# Side-chain changes in a nanobody against YoeB

The target was the bacterial endoribonuclease YoeB.

Target sequence: MNKIFSDVAWQHYLYWQSEDKKILKKVNELLRDIDRNGNEGLGKPEPLKNELSGYWSRRITDVHRLIYSIDNDNIYIASCRGHY

Starting nanobody, numbered sequentially along the chain: EVQLVESGGGLVQPGGSLTLSCAASGSIGLILTMAWYRQAPGKKRELVAGITFFGATLYADSVKGRFTISRDNAKNSVYLQMNSLRAEDTAVYYCAVVTIGLTIKRHWGQGTLVTVSS

Structure prediction before any mutation:
């Protein structure tokens, strides 16, 4: 699937690339797992609620989440740093 | 700060149509979701429609097929096309915008009154 980063998510990704490669490896692992398994699998996938329906969350660490959505061809990455 | 400017409310007859608009401005990271809520007198505020950054939509069952949400990311604006209006659609409609930057934060508009009456 194509990986489509928001501007914010791309800045998060570059931050991990320079500051913590263990977290970057986890983000990459989650993205690969989404590609294989959709909204099931690693990181306790949870659908977001209310006006955030359509987004999903996976745990990167205790304090960081991957916020994403998928369609047939794309993974849309909204954020990969911080916890909401 | 994020400022929300709503417009498009008014008085309309049953079966009529209105378009609501909401524009977000200010210092924001990503607008994750834009949505419309409504609140009728004596009732709780309820989600009417929402649209994600990537265009996925959600509608309350009561408005499916009659209302259409759309969003213009370049203008940071959200629209609600309301068709086949009924008396039970009478409410104050609120724009809600969820941003993601340093934190995730919901912002509310001041509301625009929609009255559906003969």
């Amino acid at each position: 699937m194509n990986k489509i980063f928001s501007d914010v998510a791309w800045q998060h990704y570059l931050y991990w690339q320079s500051e913590d490669k263990k977290i970057l490896k986890k983000v990459n692992e989650l993205l690969r797992d989404i590609d294989r398994n959709g909204n099931e699998g690693l990181g306790k996938p949870e659908p977001l609620k209310n006006e955030l329906s359509g987004y999903w969350s996976r745990r990167i660490t205790d304090v960081h989440r991957l916020i994403y959505s998928i369609d047939n061809d794309n993974i849309y990455i909204a954020s990969c740093r911080g916890h909401y | 700060e994020v400022q929300l400017v709503e417009s498009g409310g008014g008085l309309v007859q049953p079966g009529g149509s209105l378009t609501l608009s909401c524009a977000a401005s200010g210092s924001i990271g990503l607008i994750l979701t834009m949505a419309w809520y409504r609140q009728a007198p004596g009732k709780k505020r309820e989600l009417v429609a929402g649209i994600t950054f990537f265009g996925a939509t959600l509608y309350a069952d009561s408005v499916k097929g009659r209302f259409t949400i759309s969003r213009d990311n370049a203008k940071n604006s959200v629209y609600l096309q309301m068709n086949s209006l009924r008396a039970e659609d009478t409410a104050v409609y609120y724009c809600a915008v969820v941003t993601i930057g340093l934190t995730i934060k919901r912002h509310w508009g001041q509301g625009t009154l929609v009255t559906v009456s003969s």

Nothing here rests on a measurement, as all structures and effects on binding were predicted.

## The CDR2 edge and the surroundings of target Glu51

The first variant carried p.Phe54Ile in the binder's CDR2, where phenylalanine lay against target Tyr55, Ser69 and Tyr76. Predicted binding was weaker than for the starting design, which remained the parent, the best design so far. Isoleucine kept only the contact with target Tyr76, although binder Ala35 gained one with target Glu51. A broad aromatic ring probably spanned the two tyrosines better than a branched aliphatic group.

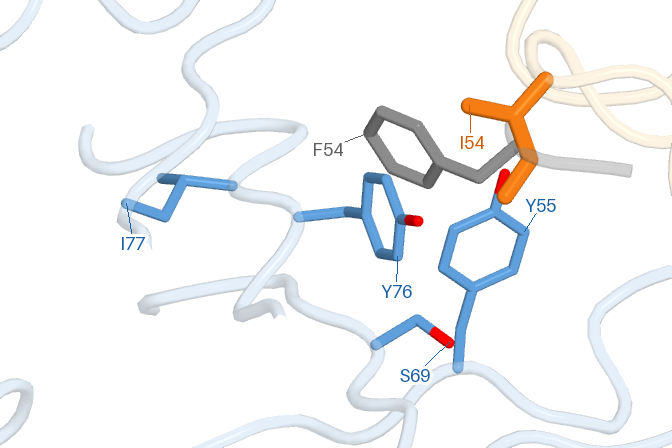
The p.Phe54Ile change beside target Tyr55, Ser69 and Tyr76, with the old side chain gray, the new one orange and target residues blue. Only one of the repeated predictions is pictured each time, with dashes for its possible hydrogen bonds; the text follows the consensus of the predictions, so the two can differ.

In CDR3, p.Arg106Leu replaced an arginine that formed a salt bridge with target Glu51. The variant scored below the parent. The leucine could not be placed reliably, but an uncharged side chain cannot form a salt bridge, so loss of that pairing was the likely cost.

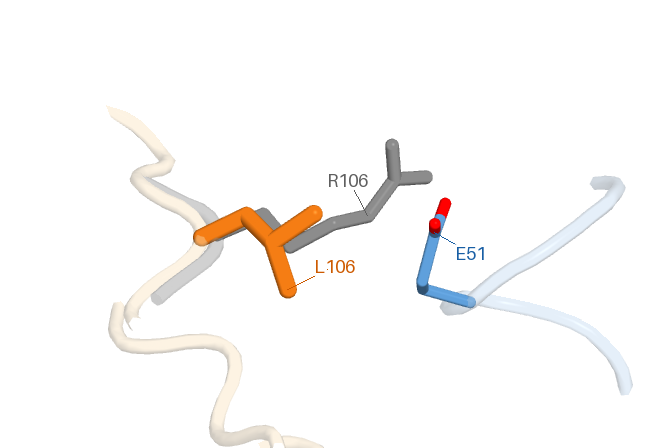
The p.Arg106Leu change, shown with target Glu51.

The change p.Arg106Gly removed the same partner of target Glu51, this time leaving no side chain. Predicted binding was far weaker, and Arg106 stayed. The new residue's placement was again uncertain. Beyond losing the charge, glycine may have loosened the CDR3 backbone, which would explain a larger penalty than with leucine.

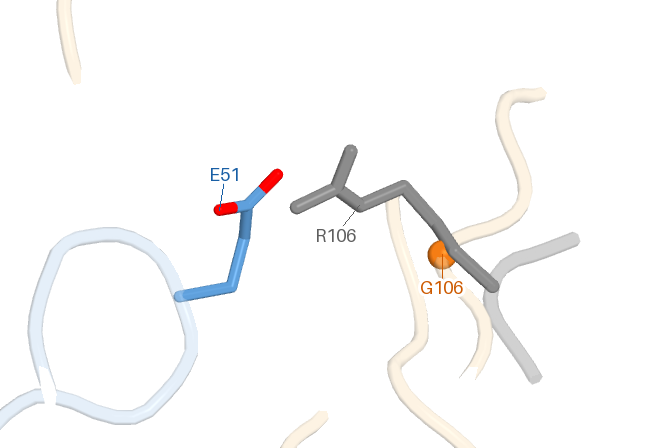
The p.Arg106Gly change, shown with target Glu51.

Binder Ala35 in CDR1, which only grazed target Glu51, was the site of p.Ala35Asn. This change was predicted to be deleterious. Asparagine engaged the glutamate no more than alanine had. Binder Leu47 lost its contact with target Glu51, while binder Thr33 gained one with target Tyr55. The larger, polar residue may have disturbed its neighbors without adding a useful bond.

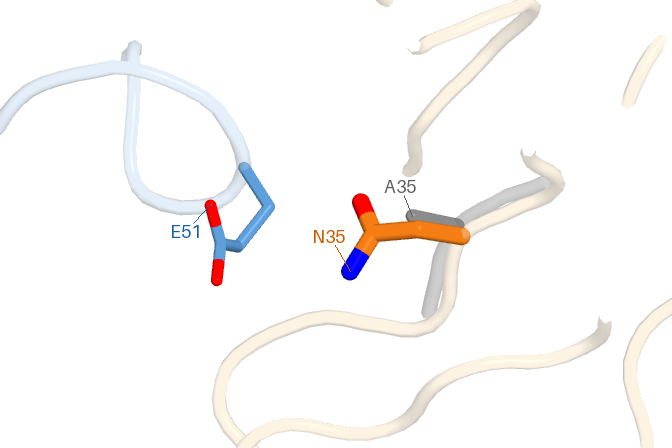
Target Glu51 and the binder's p.Ala35Asn change.

Nearby, p.Thr33Arg replaced a threonine that rested against target Glu51 and hydrogen-bonded to its backbone. It was predicted to diminish binding, so the starting design remained the parent. With no dependable placement for the arginine, the reason was uncertain, but a long side chain may not have fitted where a compact one did. A nearby negative charge was not enough to make arginine favorable.

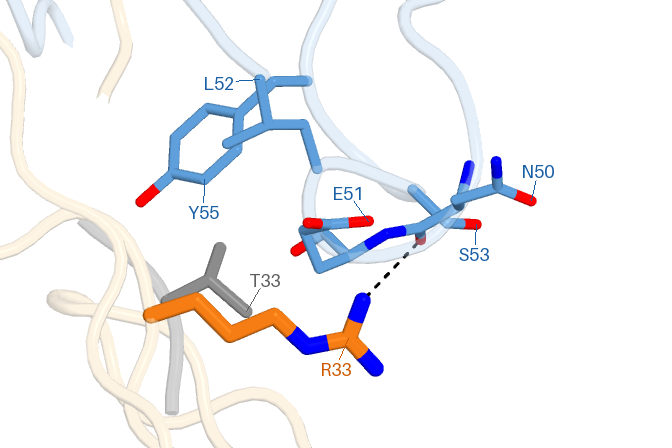
The p.Thr33Arg change among target Asn50, Glu51, Leu52, Ser53 and Tyr55.

## The surface around target Val8 and Ser79

The change p.Gly101Asp added a carboxylate at a CDR3 position that had no consistent contact with the target. It was predicted to boost binding, and this variant became the parent. Aspartate only skimmed target Val8, His12, Ser79 and Arg81, but neighboring binder Leu102 now leaned on target Arg81. Attraction to that arginine's positive charge, or a less flexible loop, could have contributed.

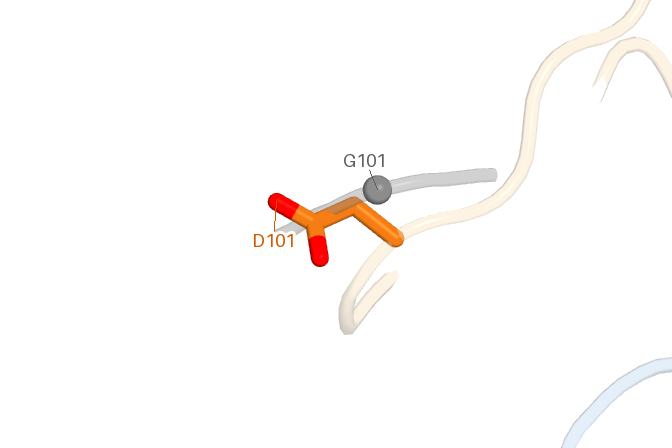
Close-up of the binder's p.Gly101Asp change.

In CDR1, p.Leu30Phe enlarged a leucine that contacted target Ser6, Val8 and Ala78. The change was predicted to be neutral and was not kept. Phenylalanine still met target Ser6 and Val8 but not Ala78, and binder Phe53 lost contact with target Ser6. The ring's larger surface perhaps offset a poorer fit.

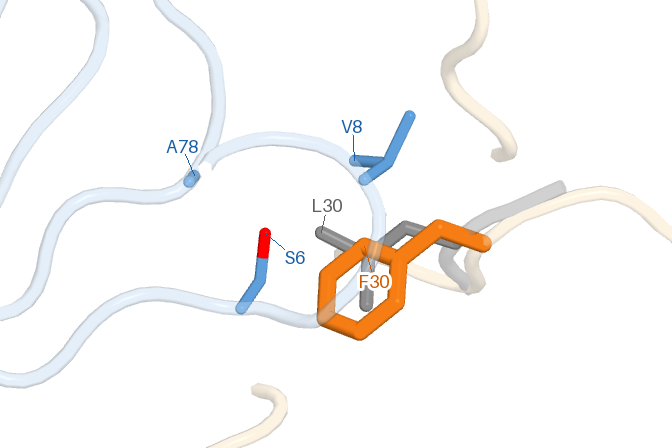
The p.Leu30Phe change next to target Ser6, Val8 and Ala78.

Binder Ile100 in CDR3, which sat against target Ile67 and Ser79, was shortened by p.Ile100Val. The variant scored level with the parent, and isoleucine stayed. Valine made only glancing contact with target Val8, Ala78 and Ser79, and binder Ile104 lost its contact with target Leu52. The contacts did not explain why this looser packing carried no clear cost.

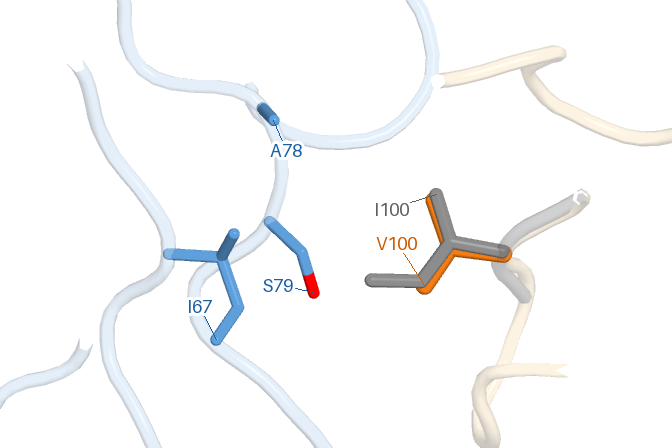
The p.Ile100Val change with target Ile67, Ala78 and Ser79.

With p.Ile100Phe, the same neighbor of target Ile67 and Ser79 became aromatic. Predicted binding was weaker. Phenylalanine kept both contacts and also reached target Arg81, Gly82 and His83, while binder Phe54 gained target Ile77 and Ala78. However, binder Leu30, Tyr37 and Leu47 lost packing against target Ser6, Glu51 and Asn50, respectively. Accommodating the ring probably shifted the binder, so that local gains were paid for elsewhere.

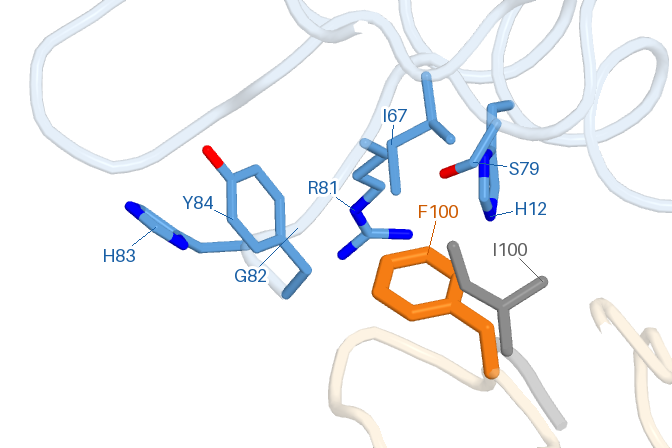
The p.Ile100Phe change amid target residues including Ile67, Ser79, Arg81, Gly82 and His83.

Further along CDR3, p.Thr103Asn replaced a threonine that just brushed target His83. Predicted binding was essentially unchanged, and the parent was retained. Asparagine had the same marginal contact, suggesting that neither small polar residue contributed much.

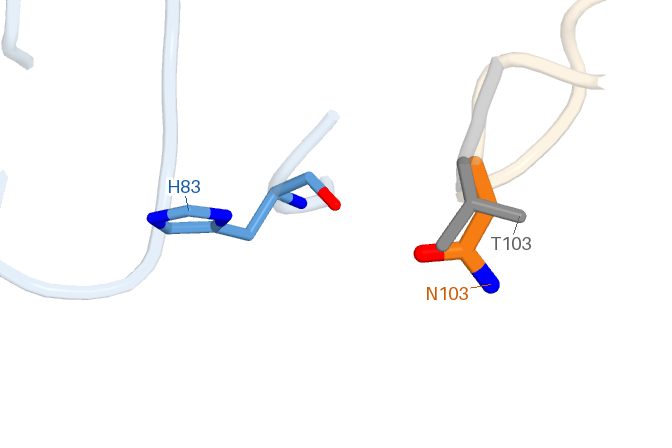
Target His83 and the binder's p.Thr103Asn change.

## The target loop from Glu51 to Tyr55

The change p.Thr33Trp put a bulky ring system in place of the threonine that touched target Glu51 and bonded to its backbone. This variant scored far below the parent. Tryptophan still contacted the glutamate, but the backbone hydrogen bond was gone. Binder Tyr37 also lost both its hydrogen bond and its packing with target Glu51, and binder Leu47 parted from target Asn50. Together with the arginine variant, this suggested that binder position 33 had little room for large residues.

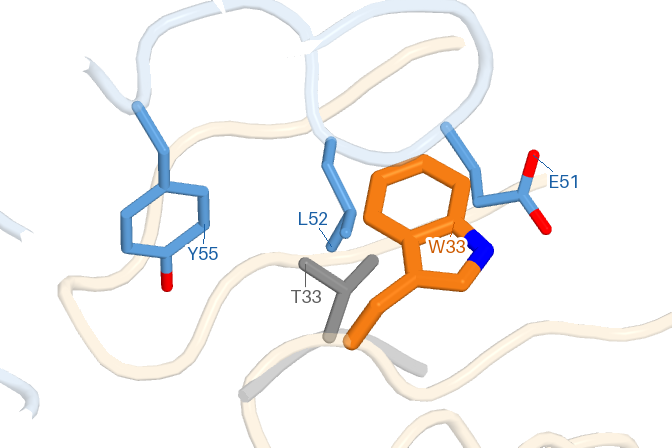
The p.Thr33Trp change beside target Glu51, Leu52 and Tyr55.

Next door, p.Leu32Val shortened a leucine that nestled against target Leu52 and Tyr55 while its backbone hydrogen-bonded to that tyrosine. The change was predicted to be deleterious. Valine preserved the backbone bond but neither packing contact. Binder Leu30 also lost target Ser6 and Ala78, and binder Leu47 lost target Asn50. There were gains too, as binder Ile100 met target Tyr84 and binder Asp101 contacted target Val8 and hydrogen-bonded to target His12. These apparently could not make up for the loss of leucine's hydrophobic reach.

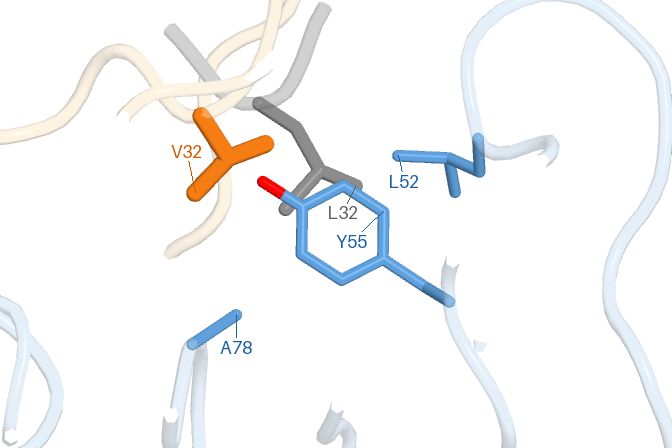
The p.Leu32Val change with target Leu52, Tyr55 and Ala78.

In CDR2, p.Thr52Lys lengthened a residue that lay against target Tyr55. Predicted binding was stronger, and the new parent carried both Lys52 and Asp101. Lysine kept the tyrosine contact, added one with target Gly54 and hydrogen-bonded to the backbone of target Ser53. Its hydrocarbon stem probably supplied the packing, while its amino group reached a backbone oxygen too distant for threonine.

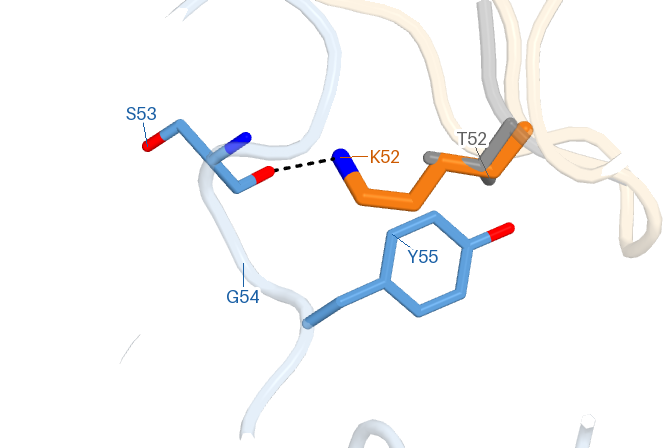
The p.Thr52Lys change alongside target Ser53, Gly54 and Tyr55.

## The patch around target Ser6

The change p.Leu30Ile swapped the leucine that contacted target Ser6, Val8 and Ala78 for its isomer. It was predicted to diminish binding. Isoleucine retained only target Val8, and binder Leu102 lost a contact with target Gly82. Since phenylalanine had been tolerated here, shape probably mattered more than size: isoleucine branches at the carbon next to the backbone, whereas leucine and phenylalanine branch one carbon further out.

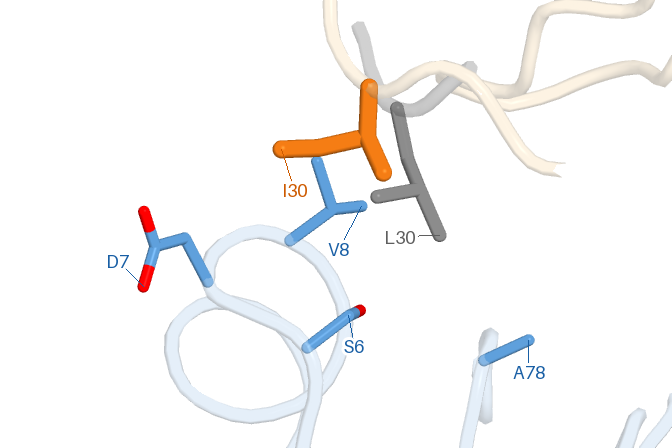
The p.Leu30Ile change near target Ser6, Asp7, Val8 and Ala78.

Binder Gly29 in CDR1, in faint contact with target Val8, received a side chain through p.Gly29Leu. The variant scored about the same as the parent and was not carried forward. Leucine also barely reached target Val8, so its added hydrophobic surface probably went unused.

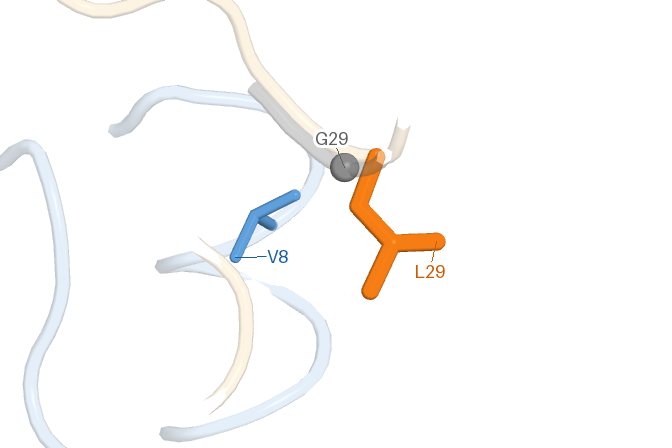
Target Val8 and the binder's p.Gly29Leu change.

In CDR2, p.Phe53Trp enlarged a residue that contacted target Ser6, Tyr55, Tyr76 and Ala78 and made a backbone hydrogen bond to target Tyr55. The change was predicted to be beneficial and was kept. Tryptophan lay against target Ser6, Tyr55 and Tyr76, without the alanine contact or the hydrogen bond. The contacts alone did not explain the gain, although the broader indole ring may have covered the remaining partners more fully.

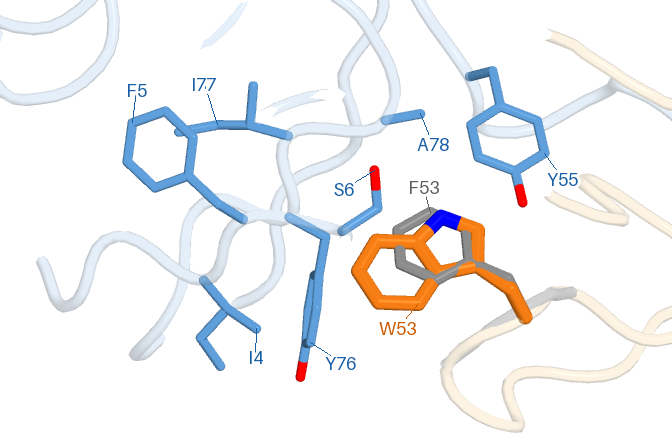
The p.Phe53Trp change among target residues including Ser6, Tyr55, Tyr76 and Ala78.

## The whole interface

The best design combined p.Thr52Lys, p.Phe53Trp and p.Gly101Asp. It scored far above the starting nanobody, and its interface was predicted with confidence.

Final sequence: EVQLVESGGGLVQPGGSLTLSCAASGSIGLILTMAWYRQAPGKKRELVAGIKWFGATLYADSVKGRFTISRDNAKNSVYLQMNSLRAEDTAVYYCAVVTIDLTIKRHWGQGTLVTVSS

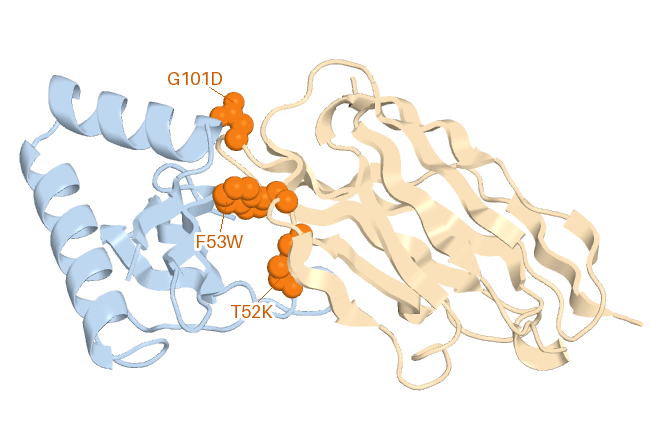
The final complex, with the target pale blue, the binder pale orange and side chains that differ from the start as orange spheres.

Around target Glu51, the predictions favored a salt bridge from binder Arg106 and compact residues at binder positions 33 and 35, alongside the hydrogen bond from binder Tyr37. Around target Tyr55, they favored leucine at binder position 32, a long hydrogen-bond donor such as lysine at 52, and aromatic rings at 53 and 54, with tryptophan preferred at 53. Toward target Val8 and Ser79, they favored leucine or phenylalanine at binder position 30, isoleucine or valine at 100, and aspartate over glycine at 101.

In the binder, the predictions argued against removing the charge at 106 or the ring at 54, enlarging residues 33, 35 or 100, and replacing Leu30 or Leu32 with a side chain that branches next to the backbone.